Biochemist: The target is a DUF503 domain-containing protein from Bacillota: MIVYAECEYFIPTAHSLKEKRAVLQRMLTRTKQKYNVSIAEIDHQNTWQRVRLGIVTIASSREAADRELTNALHYLASNPQWEELNIWRDYV

The starting antibody Fv, numbered sequentially along each chain, is: VH: EVQLVESGGGLVQPGRSLRLSCTASGFTLSITPMDWVRQAPGKGLEWVAEIEPGEPEPHTEYAESVKGRFTISRDDSKSIVYLQMNSLRTEDTALYYCTRMLYTKVPDSWLYYMPVWGKGTTVTVSS VL: DIQMTQSPSSVSASVGDRVTITCRASQSIISYRNWYQQKPGKAPKLLIYKTSNLHSGVPSRFSGSGSGTDFTLTISSLQPEDFASYFCQQYFRSKWTFGGGTKVEME

Predicted structure:
């Protein structure tokens, strides 16, 4: 079972791509280390304050995949440097 | 005081082009996302396009109904946002508003909204 | 594609009436709804942001609520200045979407 999500964040303190990339890279690296997910920035690559991420996981059941994805999303939301704008889930 | 003034509307035939301008004053355009929203006569609001600051180039987004035909752009030195409208159709007939998107801190969150609107400029596409 | 349906499209009401306007999405997303008021010949004005928060200067008779697919705007006791059109709005996947609007008219 594959579960996919898109999530969008706002980084109020980022006023350059360099500042955004520092925040983003740290969170992507930590999330991949902590959870069984694949994650990448899928939009807003050249804006300073917006991030849209695609995140996907696979598990033996929908419930297990949902649980892993939910835990990863909670971890991403815990980042004090950004604020959650939108979350969208889909089942593949 | 913050003001947005749209111009460049008019009557044009289908298939033709038109360029709208939005002159901004009272705030720093170069760090501000800006949008176009349109309203057909007697109808509701339809978001058209957004442009936000970025490097090496600003990020743009479009409604599906205009993607490929319209281009939003900005000239920060003149404090102007443009909407280039190509291949115009009768369904593009509307009052076009320029809007400013604002991000502001409130207790425990951030606010995302369109607090400032111009008066609009009318585009009529008819044979 | 997330579709938003706003209902009713119009309502006739009298001063003092309670008016409820619904904004429904075709799919559940974690997102917020903004509400705008538009009087004839004028540009829209922000009424409610982030689903339930009143914008500065908006009377307390206005309230917003909702989650998932269903969001509401309520006017607890309609006043003469409240006859207008109302629009919900959401941000999703880098795009803004407005509801179809609700016209609140004097009965």
């Amino acid at each position: 079972m594959i579960v996919y999500a898109e999530c969008e964040y706002f980084i109020p303190t980022a006023h350059s791509l360099k500042e955004k990339r520092a925040v983003l890279q740290r969170m992507l690296t930590r999330t991949k280390q902590k959870y069984n997910v694949s994650i990448a920035e899928i939009d807003h690559q050249n804006t300073w304050q917006r991030v849209r991420l695609g995140i996907v996981t696979i598990a033996s059941s929908r419930e297990a995949a949902d649980r892993e994805l939910t835990n990863a999303l909670h971890y991403l939301a815990s980042n004090p440097q950004w604020e959650e704008l939108n979350i969208w889930r889909d089942y593949v | 005081e913050v003001q947005l003034v749209e111009s460049g509307g008019g009557l044009v035939q289908p298939g033709r082009s038109l360029r709208l301008s939005c002159t901004a004053s009272g705030f720093t355009l170069s760090i501000t996302p800006m949008d176009w929203v349109r309203q057909a006569p007697g109808k509701g609001l339809e978001w058209v396009a957004e442009i936000e600051p970025g490097e090496p180039e600003p990020h743009t987004e479009y409604a599906e109904s205009v993607k490929g035909r319209f281009t939003i752009s900005r000239d920060d030195s003149k404090s102007i946002v443009y909407l280039q409208m190509n291949s115009l159709r009768t369904e593009d007939t509307a009052l076009y508003y320029c809007t400013r998107m604002l991000y502001t801190k409130v207790p425990d969150s951030w606010l995302y909204y369109m607090p400032v609107w111009g008066k609009g400029t009318t585009v009529t596409v008819s044979s | 594609d997330i579709q938003m349906t706003q209902s009713p499209s119009s309502v006739s009401a009298s001063v003092g009436d309670r008016v409820t306007i619904t904004c429904r999405a075709s799919q559940s997303i974690i997102s917020y709804r903004n509400w705008y008021q538009q009087k004839p010949g004028k540009a829209p004005k922000l009424l409610i942001y982030k689903t339930s928060n009143l914008h500065s200067g908006v009377p307390s008779r206005f309230s917003g609520s909702g989650s998932g697919t269903d969001f509401t705007l309520t006017i607890s006791s309609l006043q003469p200045e409240d006859f207008a059109s109302y629009f919900c709005q959401q941000y999703f996947r880098s795009k803004w979407t407005f509801g179809g609007g609700t016209k609140v008219e004097m009965e």

Structural biologist: All the structures and binding effects here are computed rather than measured, so they may be mistaken.

Biochemist: With the starting Fv as the template, what does light-chain p.Ile29Glu in CDR-L1 do?

Structural biologist: Computed binding goes down, so the template stays. Ile29 rests against target Trp88, whereas the glutamate mutant has no reliably predicted binding position. A charged side chain is probably a poor partner for that aromatic ring.

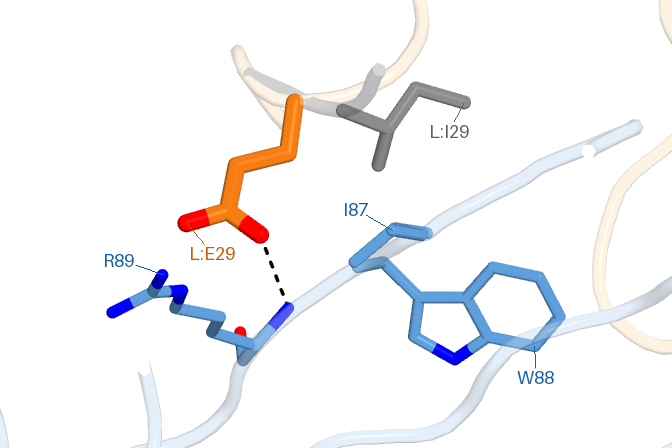
Light-chain p.Ile29Glu is shown with the old side chain in gray, the new one in orange, and target Ile87, Trp88 and Arg89 in blue. These views use one predicted model apiece and draw its polar contacts as dashes; the text counts only contacts that most of the models share.

Biochemist: What about heavy-chain p.Trp110Tyr in CDR-H3?

Structural biologist: It underperforms in silico and is dropped. Trp110 lies against target Phe10, Pro12 and Glu83, and its backbone hydrogen-bonds to Glu83. The mutant's placement is uncertain, so I can only infer that the smaller, more polar ring covers this patch less well.

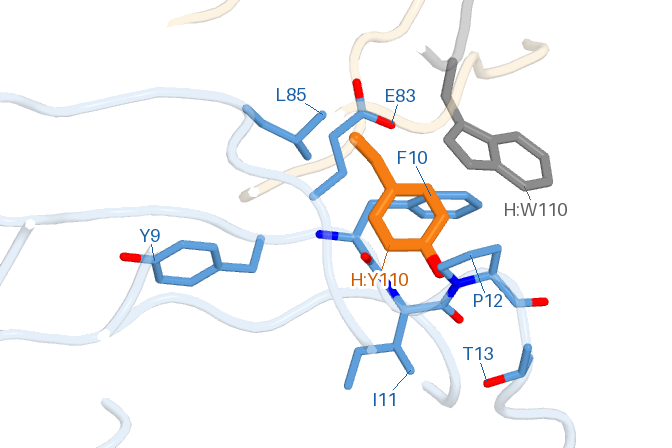
Heavy-chain p.Trp110Tyr is overlaid on the template's pose, near target Phe10, Pro12 and Glu83.

Biochemist: And light-chain p.Phe92Arg in CDR-L3?

Structural biologist: This mutant is expected to be a weaker binder, so Phe92 stays. The phenyl ring packs against target Asn86 and Trp88, while no dependable arrangement emerges with arginine. A flexible, charged chain may be a poor substitute for a flat hydrophobic face.

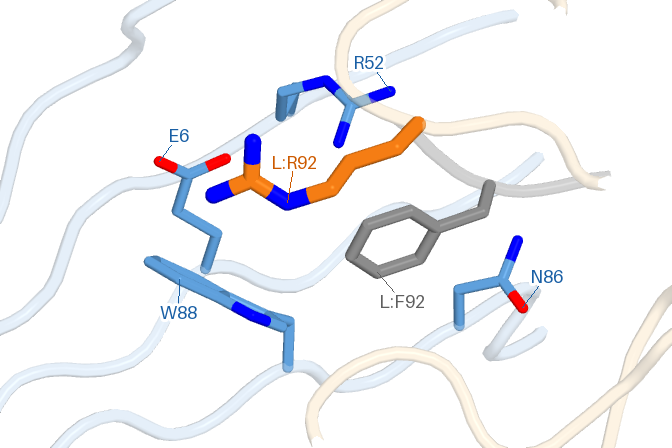
Light-chain p.Phe92Arg appears with target Glu6, Arg52, Asn86 and Trp88.

Biochemist: How does light-chain p.Ser31Arg in CDR-L1 fare?

Structural biologist: Computed binding falls, and the template is unchanged. Ser31 sits against Asn86 on a target strand. Arginine may be too bulky for so close an approach, though the mutant complex is too uncertain to show that.

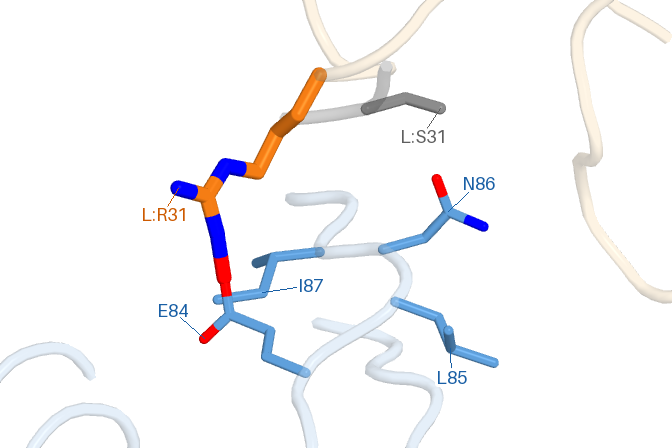
Light-chain p.Ser31Arg is drawn beside target Glu84, Leu85, Asn86 and Ile87.

Biochemist: What happens with heavy-chain p.Tyr112Ile in CDR-H3?

Structural biologist: Computed binding goes up sharply, and this mutant becomes the template. Tyr112 contacts target Phe10, and isoleucine keeps that contact while also reaching target Glu83.

The interface shifts elsewhere too. Heavy-chain Pro53 gains a backbone-to-backbone hydrogen bond with target Trp48, heavy-chain Met101 meets target Phe10, and light-chain Tyr32 meets target Glu83. Light-chain Tyr91 gives up its packing against target Arg50 and its backbone hydrogen bond to target Asn86. A compact, branched hydrophobe plausibly lets the surrounding loops settle better than the long aromatic does.

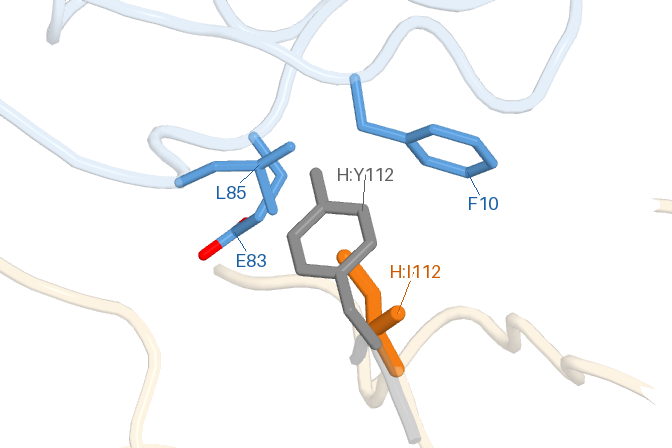
Heavy-chain p.Tyr112Ile is shown with target Phe10, Glu83 and Leu85, with the earlier binder overlaid on the mutant's pose.

Biochemist: What does heavy-chain p.Glu52Leu in CDR-H2 do?

Structural biologist: It outperforms the template in silico and is carried forward. Glu52 packs against target Thr47 and Arg50 and forms a salt bridge with that arginine. Leucine loses the bridge but keeps the packing. Heavy-chain Glu50 also pairs with Arg50, so another carboxylate may not repay the cost of shedding its water.

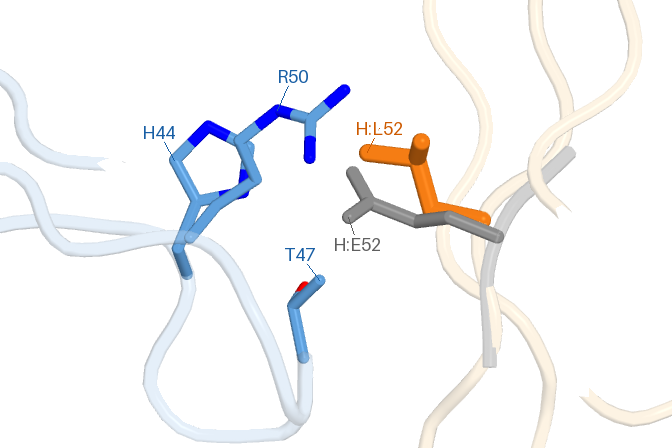
Heavy-chain p.Glu52Leu appears with target His44, Thr47 and Arg50.

Biochemist: And heavy-chain p.Met101Leu in CDR-H3?

Structural biologist: Computed binding is about level, so the template keeps methionine. Met101 lies against target Phe10 and Arg50, while leucine only grazes Arg50. The contacts do not explain why that loss costs so little.

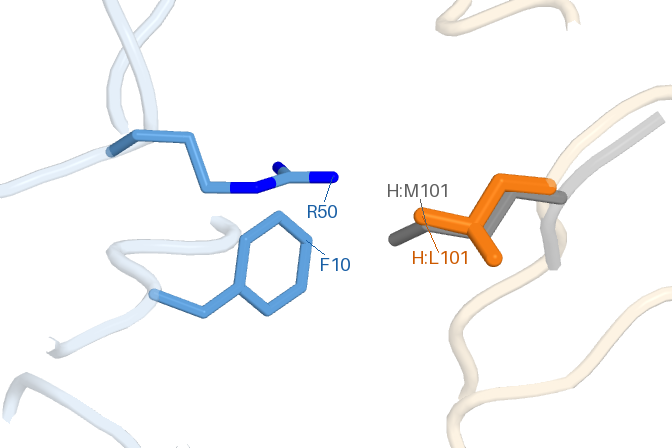
Heavy-chain p.Met101Leu is drawn with target Phe10 and Arg50.

Biochemist: How about heavy-chain p.Ile112Gly in CDR-H3?

Structural biologist: That is expected to be a much weaker binder, and Ile112 stays. Glycine removes the side chain that meets target Phe10 and Glu83, and the mutant cannot be placed with confidence. Taken with the tyrosine result, this suggests a space that needs filling with a hydrophobe of moderate size. Glycine may also loosen the loop.

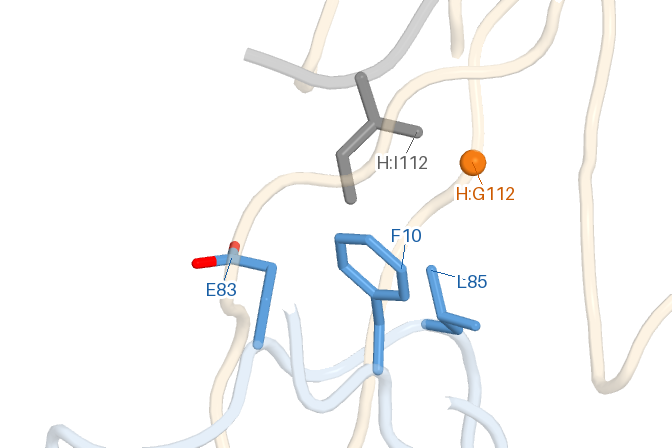
Heavy-chain p.Ile112Gly is overlaid on the template's pose, beside target Phe10, Glu83 and Leu85.

Biochemist: What comes of heavy-chain p.Pro115Gly, in the same loop?

Structural biologist: Computed binding goes up, making this the new template. Neither proline nor glycine makes a consistent contact with the target here, so the contacts offer no explanation. Releasing proline's backbone constraint might help CDR-H3 position its other residues.

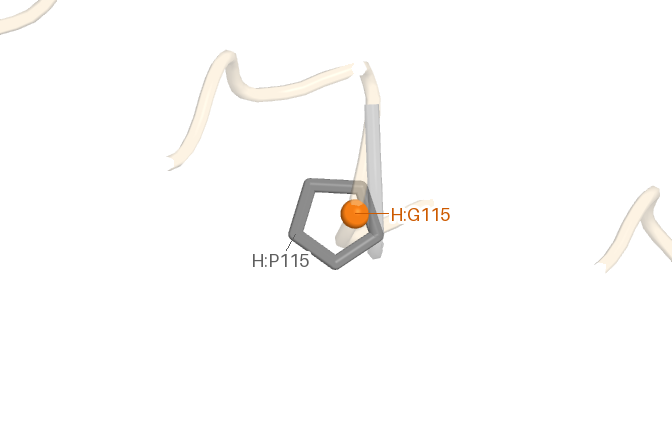
Heavy-chain p.Pro115Gly is shown with no target residue near enough to draw.

Biochemist: And light-chain p.Ile30Leu in CDR-L1?

Structural biologist: The mutant roughly ties with the template in silico and is not adopted. Both residues pack against target Ile87 and hydrogen-bond with it backbone to backbone, and leucine also touches target Glu84. The main-chain pairing probably matters more than where the side chain branches.

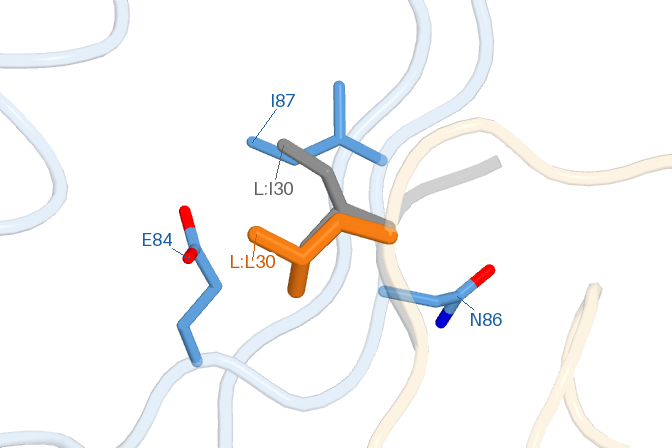
Light-chain p.Ile30Leu appears beside target Glu84, Asn86 and Ile87.

Biochemist: What is the effect of heavy-chain p.Gly54Tyr in CDR-H2?

Structural biologist: Computed binding drops steeply, so glycine remains. Gly54 skims target Asn46, Thr47 and Trp48, and tyrosine, for all its size, only brushes Asn46 and Trp48. Heavy-chain Trp110 gains a contact with target Thr13, but heavy-chain Glu55 loses its hydrogen bond to the backbone of target Leu17. Glycine may permit a loop shape that holds its neighbor Glu55 in place.

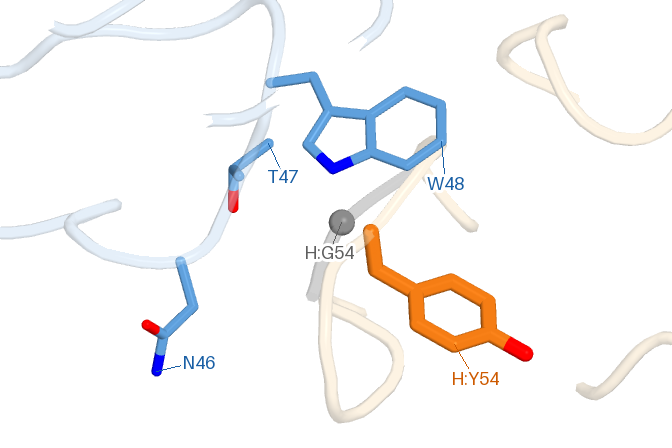
Heavy-chain p.Gly54Tyr is drawn with target Asn46, Thr47 and Trp48.

Biochemist: How does heavy-chain p.Leu52Trp, also in CDR-H2, compare?

Structural biologist: It underperforms in silico, and Leu52 is retained. Tryptophan keeps leucine's contacts with target Thr47 and Arg50 and extends to Phe10 and Gln49, while light-chain Ser94 gains a hydrogen bond to target Arg50. Added contacts do not account for a decline, but the large ring may crowd a site that leucine fits comfortably.

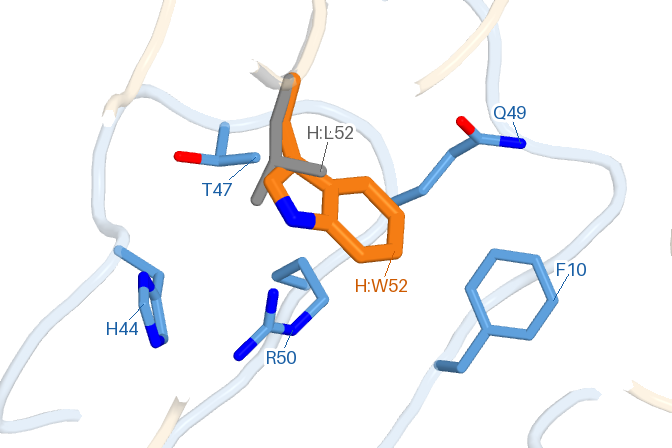
Heavy-chain p.Leu52Trp is shown among target Phe10, His44, Thr47, Gln49 and Arg50.

Biochemist: What about light-chain p.Ile29Val in CDR-L1?

Structural biologist: It is expected to bind about as well, so the template stands. In this template Ile29 makes only glancing contact with target Ile87 and Trp88, and valine does likewise. A smaller hydrophobe seems tolerable at this position, unlike glutamate in the starting Fv.

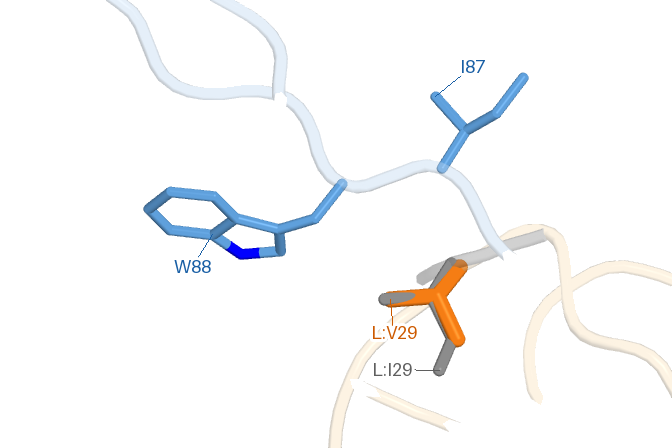
Light-chain p.Ile29Val appears with target Ile87 and Trp88.

Biochemist: And light-chain p.Tyr91Phe in CDR-L3?

Structural biologist: Computed binding hardly moves, and the mutation is left out. In the template Tyr91 rests on target Leu85, and phenylalanine adds target Glu8 and Arg50. Heavy-chain Pro33 gains contacts with target Phe10 and Gln49, heavy-chain Trp110 gains a hydrogen bond to the backbone of target Pro80, and heavy-chain Glu61 is no longer near the like charge of target Asp43. These changes look helpful yet bring no clear gain, though they suggest the hydroxyl is dispensable.

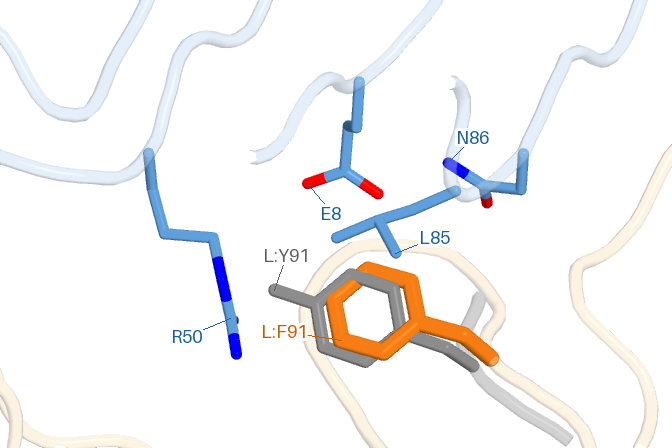
Light-chain p.Tyr91Phe is drawn with target Glu8, Arg50, Leu85 and Asn86.

Biochemist: What does light-chain p.Ser94Met in CDR-L3 do?

Structural biologist: A weaker binder is expected, so Ser94 stays. Serine hydrogen-bonds to target Glu8 and His44, and its backbone also bonds to Glu8. Methionine trades those bonds for packing against target His44 and Arg50. Heavy-chain His59 also loses its contact with His44. The lost polar network probably outweighs any relief from heavy-chain Glu61 no longer sitting close to target Asp43.

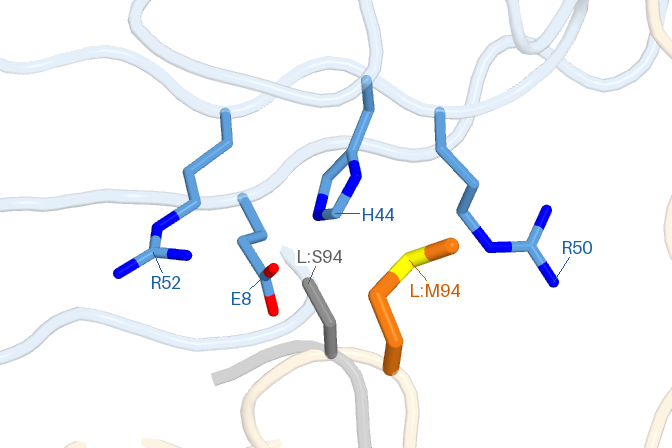
Light-chain p.Ser94Met is shown with target Glu8, His44, Arg50 and Arg52.

Biochemist: Which design comes out best overall?

Structural biologist: The template carrying heavy-chain p.Tyr112Ile, p.Glu52Leu and p.Pro115Gly, which far outperforms the starting Fv in silico and has a confidently predicted interface. Its sequence is: VH: EVQLVESGGGLVQPGRSLRLSCTASGFTLSITPMDWVRQAPGKGLEWVAEILPGEPEPHTEYAESVKGRFTISRDDSKSIVYLQMNSLRTEDTALYYCTRMLYTKVPDSWLIYMGVWGKGTTVTVSS VL: DIQMTQSPSSVSASVGDRVTITCRASQSIISYRNWYQQKPGKAPKLLIYKTSNLHSGVPSRFSGSGSGTDFTLTISSLQPEDFASYFCQQYFRSKWTFGGGTKVEME

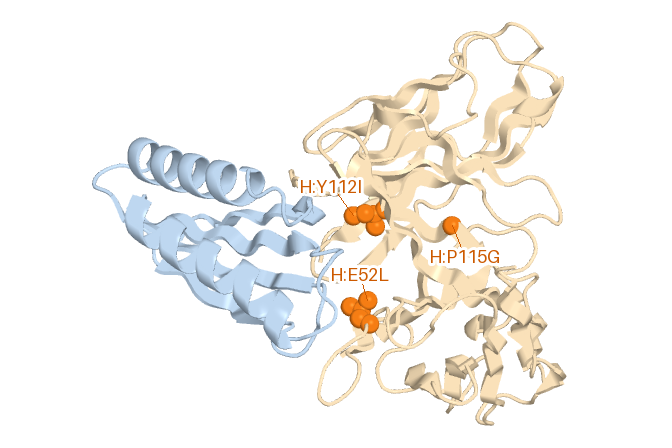
The whole final complex is shown with the target in pale blue, the binder in pale orange, and side chains that differ from the start as orange spheres.

Biochemist: So what does this target want from a binder?

Structural biologist: The predictions favor hydrophobic cover over target Phe10, Pro12 and Glu83, from tryptophan at heavy-chain 110 and a compact isoleucine at heavy-chain 112. Light-chain Lys50 and heavy-chain Ser109 give Glu83 polar partners, though neither is varied here.

Along the target strand from Leu85 to Trp88, they favor light-chain residues that fit closely: aliphatic side chains at 29 and 30, a small serine at 31, aromatic rings at 91 and 92, and backbone pairing through Ile30 and Tyr32. Around target Thr47 and Arg50, they favor leucine at heavy-chain 52 beside the salt bridge from heavy-chain Glu50, with light-chain Ser94 hydrogen-bonding to target Glu8 and His44. Glycine is preferred at heavy-chain 54 and 115, probably for loop shape.

They argue against the charged substitutions at light-chain 29, 31 and 92, methionine at light-chain 94, large rings at heavy-chain 52, 54 and 112, a smaller ring at heavy-chain 110, and removing the side chain at heavy-chain 112. Extra contacts alone do not reliably raise computed binding.